Student: The target is subunit IIB of a bacterial PTS sugar transporter: MAIIATRIDGCLIHGQVANLWTTKLNISRIMVIDDAVAQNDIEKQGLKLTCPPGVKLTILPIDKAANNIKEGKYDTQRLLIVARRPENFLRLVEYGVSLTEHNV

The starting design is a minibinder of 63 residues: EIETYEFGNTTIYRSEKGNNEYFMILIRDPKDPHLYDAVFIKRDLKTGKIKKSYPKIEYYPPQ

Backbone model:
Amino acid sequence: MAIIATRIDGCLIHGQVANLWTTKLNISRIMVIDDAVAQNDIEKQGLKLTCPPGVKLTILPIDKAANNIKEGKYDTQRLLIVARRPENFLRLVEYGVSLTEHNV
Amino acid sequence: EIETYEFGNTTIYRSEKGNNEYFMILIRDPKDPHLYDAVFIKRDLKTGKIKKSYPKIEYYPPQ
């Protein structure tokens, strides 16, 4: 399971929190799941500028993100998934992604 | 398509797709307004098998 953390943020990548989480959890990739942003080059460019150094950024529609995760494309990486709204995570789970392991 | 129910600090999202029923239950952490305890529930409607997971989710709504 490549998914280390999940986050809901209206700004998607909030600079202070992104730096804290990626450093503390040794995150190697941030995945933004958002159907609208995935088609918006201006918003994508803004997200690239806010992504912490040393961390890869992937911006995808929710269905494609789910398929890539299920295909194991990120299995060797430590993944932080970010969405604007809670519903995006429920949809990710509907598409077959398991968000199963977290310290409770 | 997604049913949403709100009760105080708790929001429940329910959906059904294919042979599965899905719930996402978000409970606002009383100590940190940006943290939600989450319960994801997937129920197989044919077998009744249930899977649960408890991710900790940070939520920063739009300002």

Which part of the target are we looking at?

Tutor: The site includes a strand from Thr6 to Asp9, a helical surface from Pro86 to Tyr95, Trp21 in another helix, and the loop residues Gly10, Arg85 and Leu99 to Glu101. All structures and effects of substitutions here come from computed predictions, not measurements.

Student: The first variant is M24I+P55T+K56N, in the binder's third and fifth strands. What is its expected effect on binding?

Tutor: The starting design, our incumbent, has no reliable placement on the target, so its residues have no contacts to assign. The variant is expected to diminish binding. It has no reliable placement either, which leaves the loss unexplained.

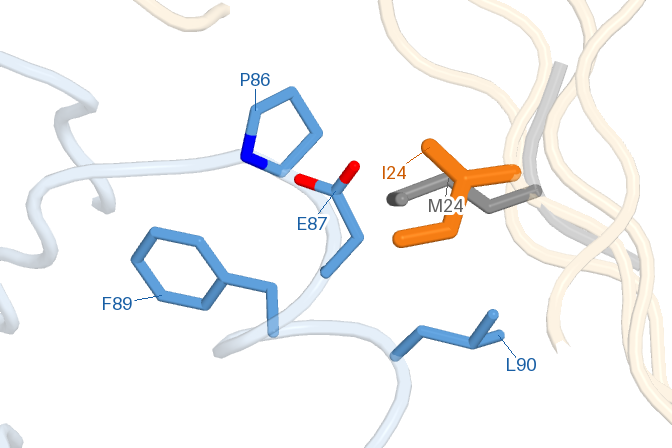
M24I is shown with target Pro86, Glu87, Phe89 and Leu90, with the old side chain gray, the new one orange and target residues blue. These views use one predicted model apiece and draw its polar contacts as dashes; the text follows the consensus of the predictions, so the two can differ.

Student: Does Y59M+Y60K, replacing two tyrosines in the fifth strand, hold the target more tightly?

Tutor: Seemingly not; its predicted grip loosens. Two aromatic rings go at once, but with no known partners before or after, neither can be blamed.

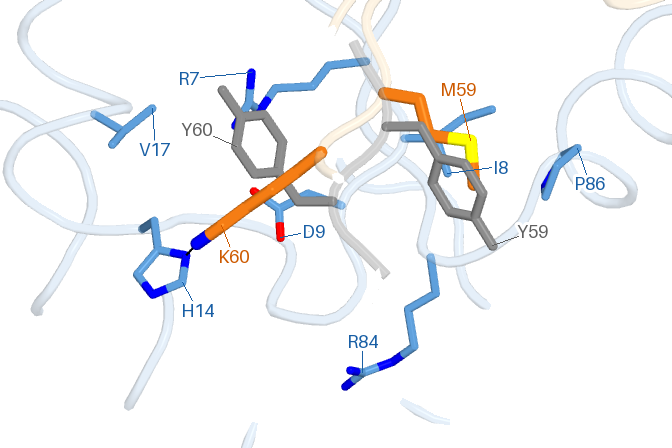
Y59M and Y60K appear with target residues including Arg7, Ile8, Asp9 and Pro86.

Student: I2W puts a bulkier side chain in the binder's opening loop. Is binding preserved?

Tutor: No, it is predicted to be reduced. The binder's position is still too uncertain to say why.

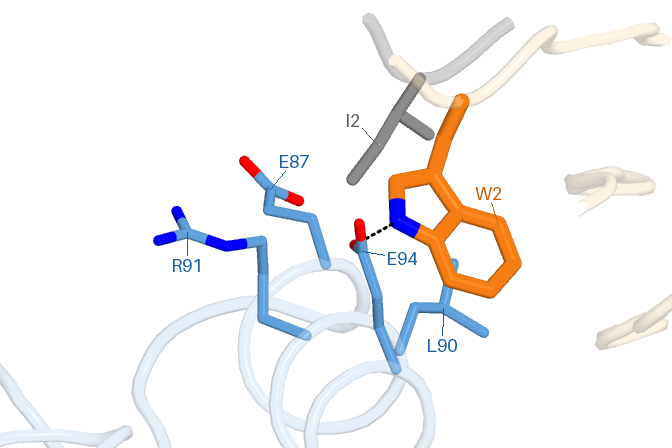
I2W is drawn with target Glu87, Leu90, Arg91 and Glu94.

Student: Y60F removes a hydroxyl from the fifth strand. What should that do to binding?

Tutor: It is expected to have about no effect. The binder still finds no definite position, and the starting design stays.

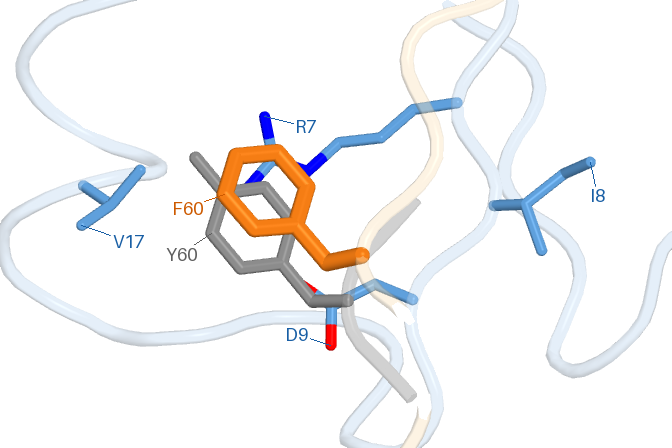
Y60F is shown with target Arg7, Ile8, Asp9 and Val17.

Student: E58Q removes a negative charge from the same strand. Does it hold on more tightly?

Tutor: Seemingly not; the modelled grip stays similar. Neutralizing this side chain is not enough to settle the binder on the target.

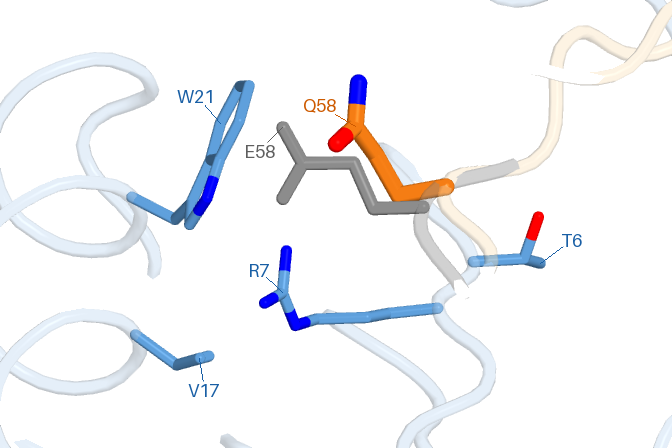
E58Q appears with target Thr6, Arg7, Val17 and Trp21.

Student: M24I+K56N repeats the first variant but leaves the binder's Pro55 alone. Is binding preserved?

Tutor: No, predicted binding is reduced. The pair is thus unfavorable even without P55T, though there are no trustworthy contacts to explain it.

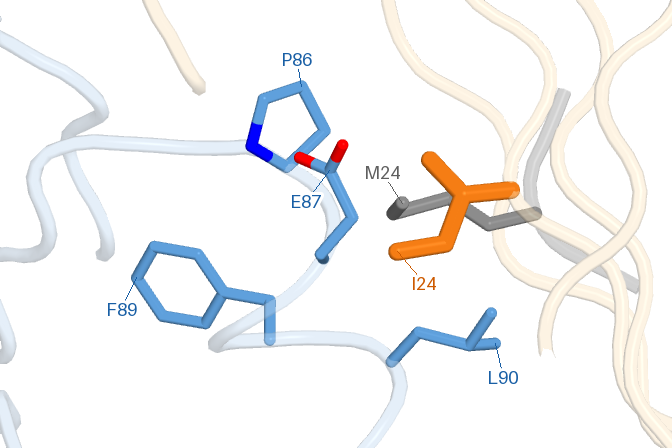
M24I is drawn with target Pro86, Glu87, Phe89 and Leu90.

Student: What is the expected effect of M24I+Y60N+P61L, which reaches into the loop after the fifth strand?

Tutor: It is expected to diminish binding, again without a settled position. Every variant with M24I has fared worse, but that substitution never appears alone, so it is only a suspect.

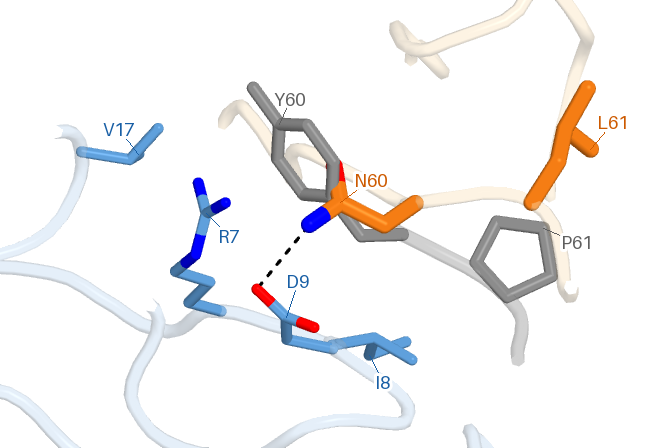
Y60N and P61L are shown with target Arg7, Ile8, Asp9 and Val17.

Student: Does S15A+M24W+Y59E, spanning the second, third and fifth strands, grip more tightly?

Tutor: Seemingly not; the computed grip loosens. Its placement is too doubtful to suggest a cause, and the starting design remains the incumbent.

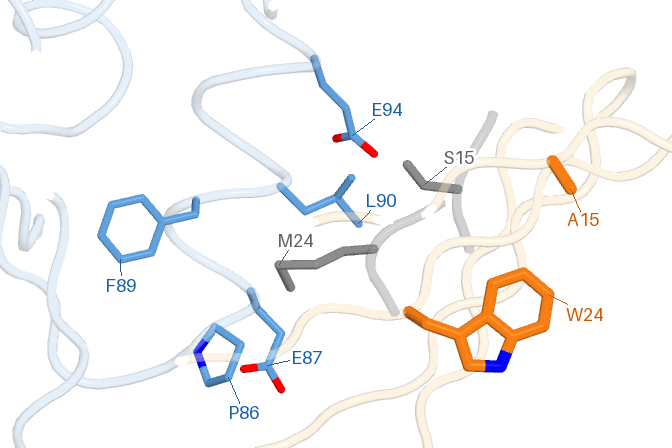
S15A and M24W appear with target Pro86, Glu87, Phe89, Leu90 and Glu94.

Student: Y54E+Y59W swaps two fifth-strand tyrosines for an acid and a larger ring. Is binding preserved?

Tutor: Preserved and improved, the prediction says, and the binder now has a definite position. Its Trp59 rests against target Ile8 and Pro86, while its Glu54 only grazes target His102. The broad indole plausibly anchors the binder by bridging nonpolar residues of the target's strand and helix, although neither substitution is tested alone. Both carry forward in the new incumbent.

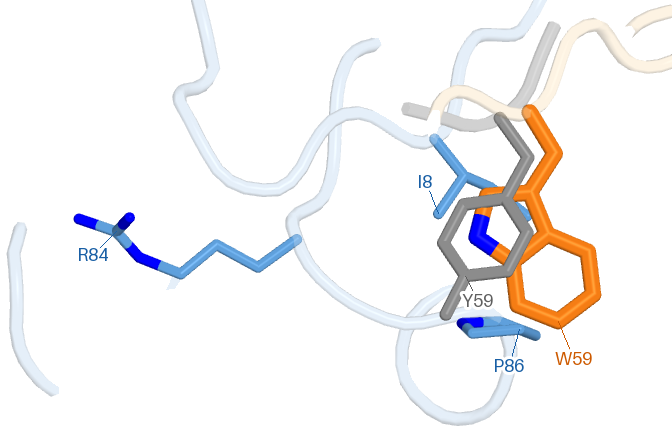
Y59W is drawn with target Ile8, Arg84 and Pro86.

Student: Next is I2K+K17V+Y22N. What do the old residues touch, and what effect is expected?

Tutor: All three meet the target's helix: binder Ile2 lies against Glu87, Leu90 and Arg91, binder Lys17 against Glu94, and binder Tyr22 against Val93 and Glu94. The variant is expected to diminish binding greatly, and it loses its definite position. A charge at position 2 and a small amide at 22 probably cover the helix poorly, but the three effects cannot be separated.

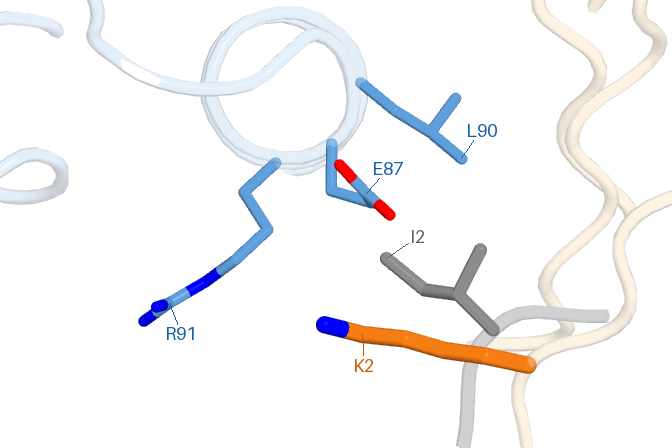
I2K, laid onto the earlier design's pose, is shown with target Glu87, Leu90 and Arg91.

Student: The binder's Pro55 only brushes target Leu99 and Glu101. Does P55T hold on more tightly?

Tutor: Seemingly yes, and by a large predicted margin. Thr55 nestles against target Leu99 and Thr100, and hydrogen bonds to the Thr100 backbone and to His102. Nearby, binder Glu54 gains a backbone hydrogen bond with target Glu101, and binder Ile57 meets target Phe89. Binder Tyr22 and Phe40 give up target Val93 and Phe89 respectively, and binder Glu1 no longer sits near the like charge of target Glu94.

A compact residue that favors strands, and has the backbone NH that proline lacks, probably lets this segment fit along the target's loop. P55T joins the incumbent. It was also part of the losing first variant, so a combination's result need not describe each member.

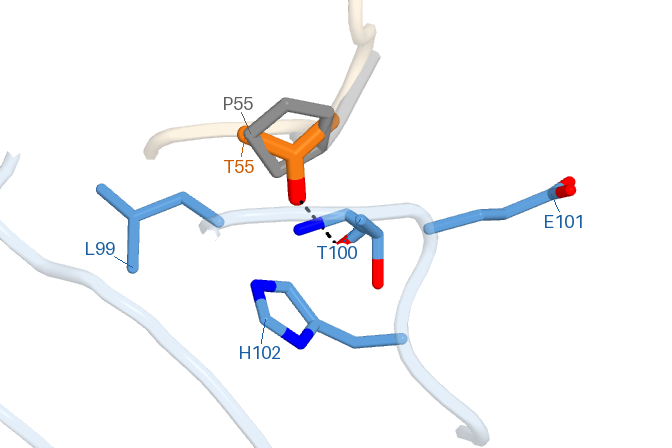
P55T appears with target Leu99, Thr100, Glu101 and His102.

Student: F23L+T55Y replaces that threonine on the target's loop, along with binder Phe23, which scarcely reaches target Leu90. Is binding preserved?

Tutor: No, it is predicted to fall sharply. Leu23 still only skims Leu90. Tyr55 contacts target Thr6 and Leu99 to Glu101, and hydrogen bonds to the Thr6 backbone. Meanwhile, binder Lys56 and Glu58 lose their backbone hydrogen bonds to Thr6, although binder Tyr60 gains one with target Gly10. The big ring may disturb the pairing between the two proteins' strands, though F23L could contribute. The incumbent stands.

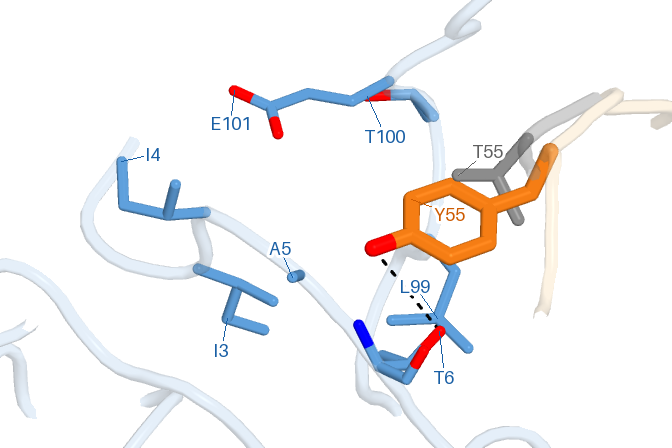
T55Y is drawn with target residues including Thr6, Leu99, Thr100 and Glu101.

Student: What is the expected effect of F40M+K56R+E58N?

Tutor: Binder Phe40, in the fourth strand, sits against target Val93 and Leu99, and the backbone of binder Lys56 hydrogen bonds to target Thr6. Binder Glu58 pairs its backbone with target Thr6 and Ile8 and forms a salt bridge with Arg7. The variant is expected to diminish binding greatly.

Met40 keeps only Leu99, Arg56 hardly reaches Thr6, and binder Ile57 leaves target Phe89. Asn58 keeps the backbone pairing and touches Arg7 without a salt bridge. Thinner nonpolar packing and the lost bond at position 56 are plausible causes, but no substitution is isolated.

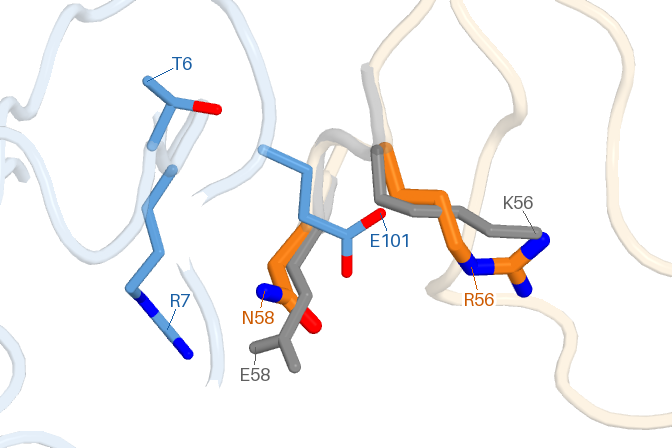
K56R and E58N are shown with target Thr6, Arg7 and Glu101.

Student: E16I+K56P+E58T changes those same partners of target Thr6, Arg7 and Ile8, plus binder Glu16, a second-strand residue with no steady contact. Does it hold on more tightly?

Tutor: Seemingly yes; predicted binding improves, and all three enter the incumbent. Ile16 makes no steady contact either. Pro56 retains the backbone hydrogen bond to Thr6, as proline can through its carbonyl. Thr58 keeps the pairing with Thr6 and Ile8 and now leans on target Trp21, so the Arg7 salt bridge appears dispensable. Threonine may support the strand while proline restricts its movement, but the credit belongs to the set.

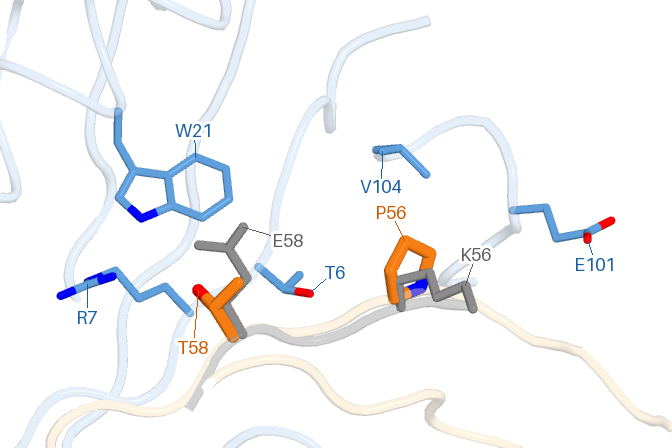
K56P and E58T appear with target residues including Thr6, Arg7 and Trp21.

Student: Is binding preserved in Y22N+T55Y+Y60V?

Tutor: In this incumbent, binder Tyr22 touches target Glu94, and binder Thr55 touches target Leu99. Binder Tyr60 lies against target Asp9 and pairs its backbone with Ile8. No, predicted binding is greatly reduced, and no dependable position survives. Y22N and T55Y each appeared in an earlier large loss, so less cover on the helix and crowding at position 55 are reasonable guesses, and Y60V may add to them.

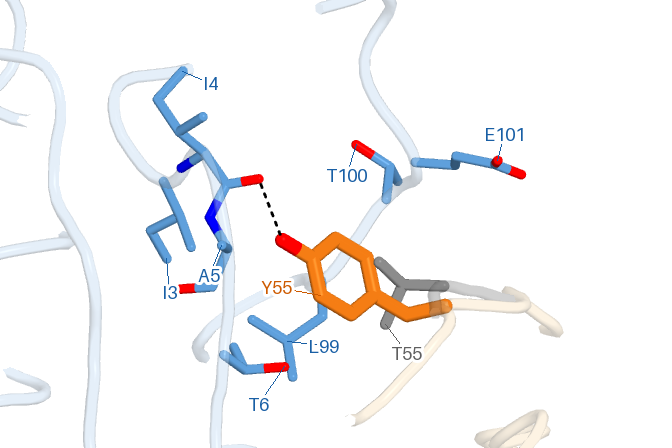
T55Y is shown with target Ile3 to Thr6 and Leu99 to Glu101.

Student: Binder Phe40 still rests on target Val93 and Leu99, while binder Glu54 just skims target Leu99 to Glu101. What is expected of F40G+E54W?

Tutor: It is expected to diminish binding greatly, and the binder can no longer be placed reliably. Glycine removes the ring from a nonpolar patch and may destabilize the binder's sheet, while tryptophan may be too bulky beside the target's loop. Either or both could be responsible.

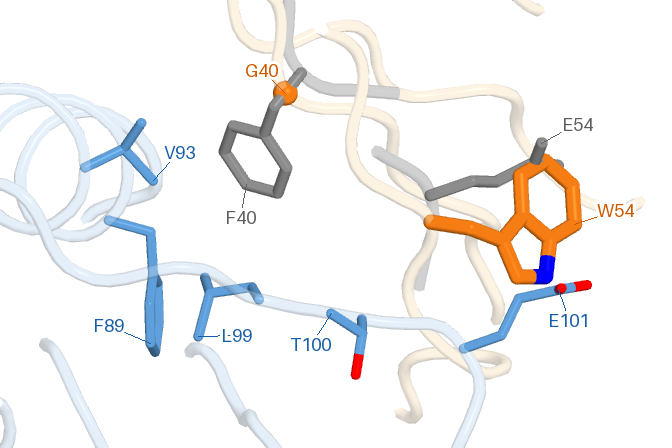
F40G and E54W, laid onto the earlier design's pose, appear with target Phe89, Val93 and Leu99 to Glu101.

Student: Which design is best overall?

Tutor: The one carrying E16I+Y54E+P55T+K56P+E58T+Y59W. It is predicted to bind far better than the start, with a confidently modelled interface. Its sequence is: EIETYEFGNTTIYRSIKGNNEYFMILIRDPKDPHLYDAVFIKRDLKTGKIKKSETPITWYPPQ

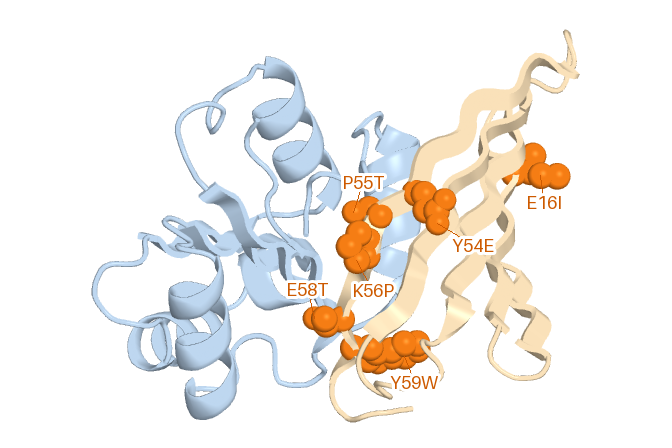
The whole final complex shows the target in pale blue and the binder in pale orange, with side chains that differ from the start as orange spheres.

Student: So what does this target want from a binder?

Tutor: The predictions favor a strand that pairs with the target's own, with the backbone at binder positions 56, 58 and 60 hydrogen bonding to target Thr6 and Ile8. Along it, they favor a large aromatic at 59 for target Ile8 and Pro86, and a nonpolar residue at 57 for Ile8 and Phe89. Proline fits at 56, and threonine at 58 reaches target Trp21. Compact threonine at 55, beside target Leu99, has the clearest support, since its gain comes from a single substitution.

They also favor keeping the target's helix covered with nonpolar and aromatic side chains: binder Ile2 and Met24 on Leu90, Tyr13 on Pro86, Tyr22 on Glu94, and Phe40 on Val93 and the loop's Leu99. They disfavor proline at 55 and, on evidence from combined substitutions, a bulky ring there, a charge at 2, smaller side chains at 22 and 40, and changes that break the backbone bonds to target Thr6.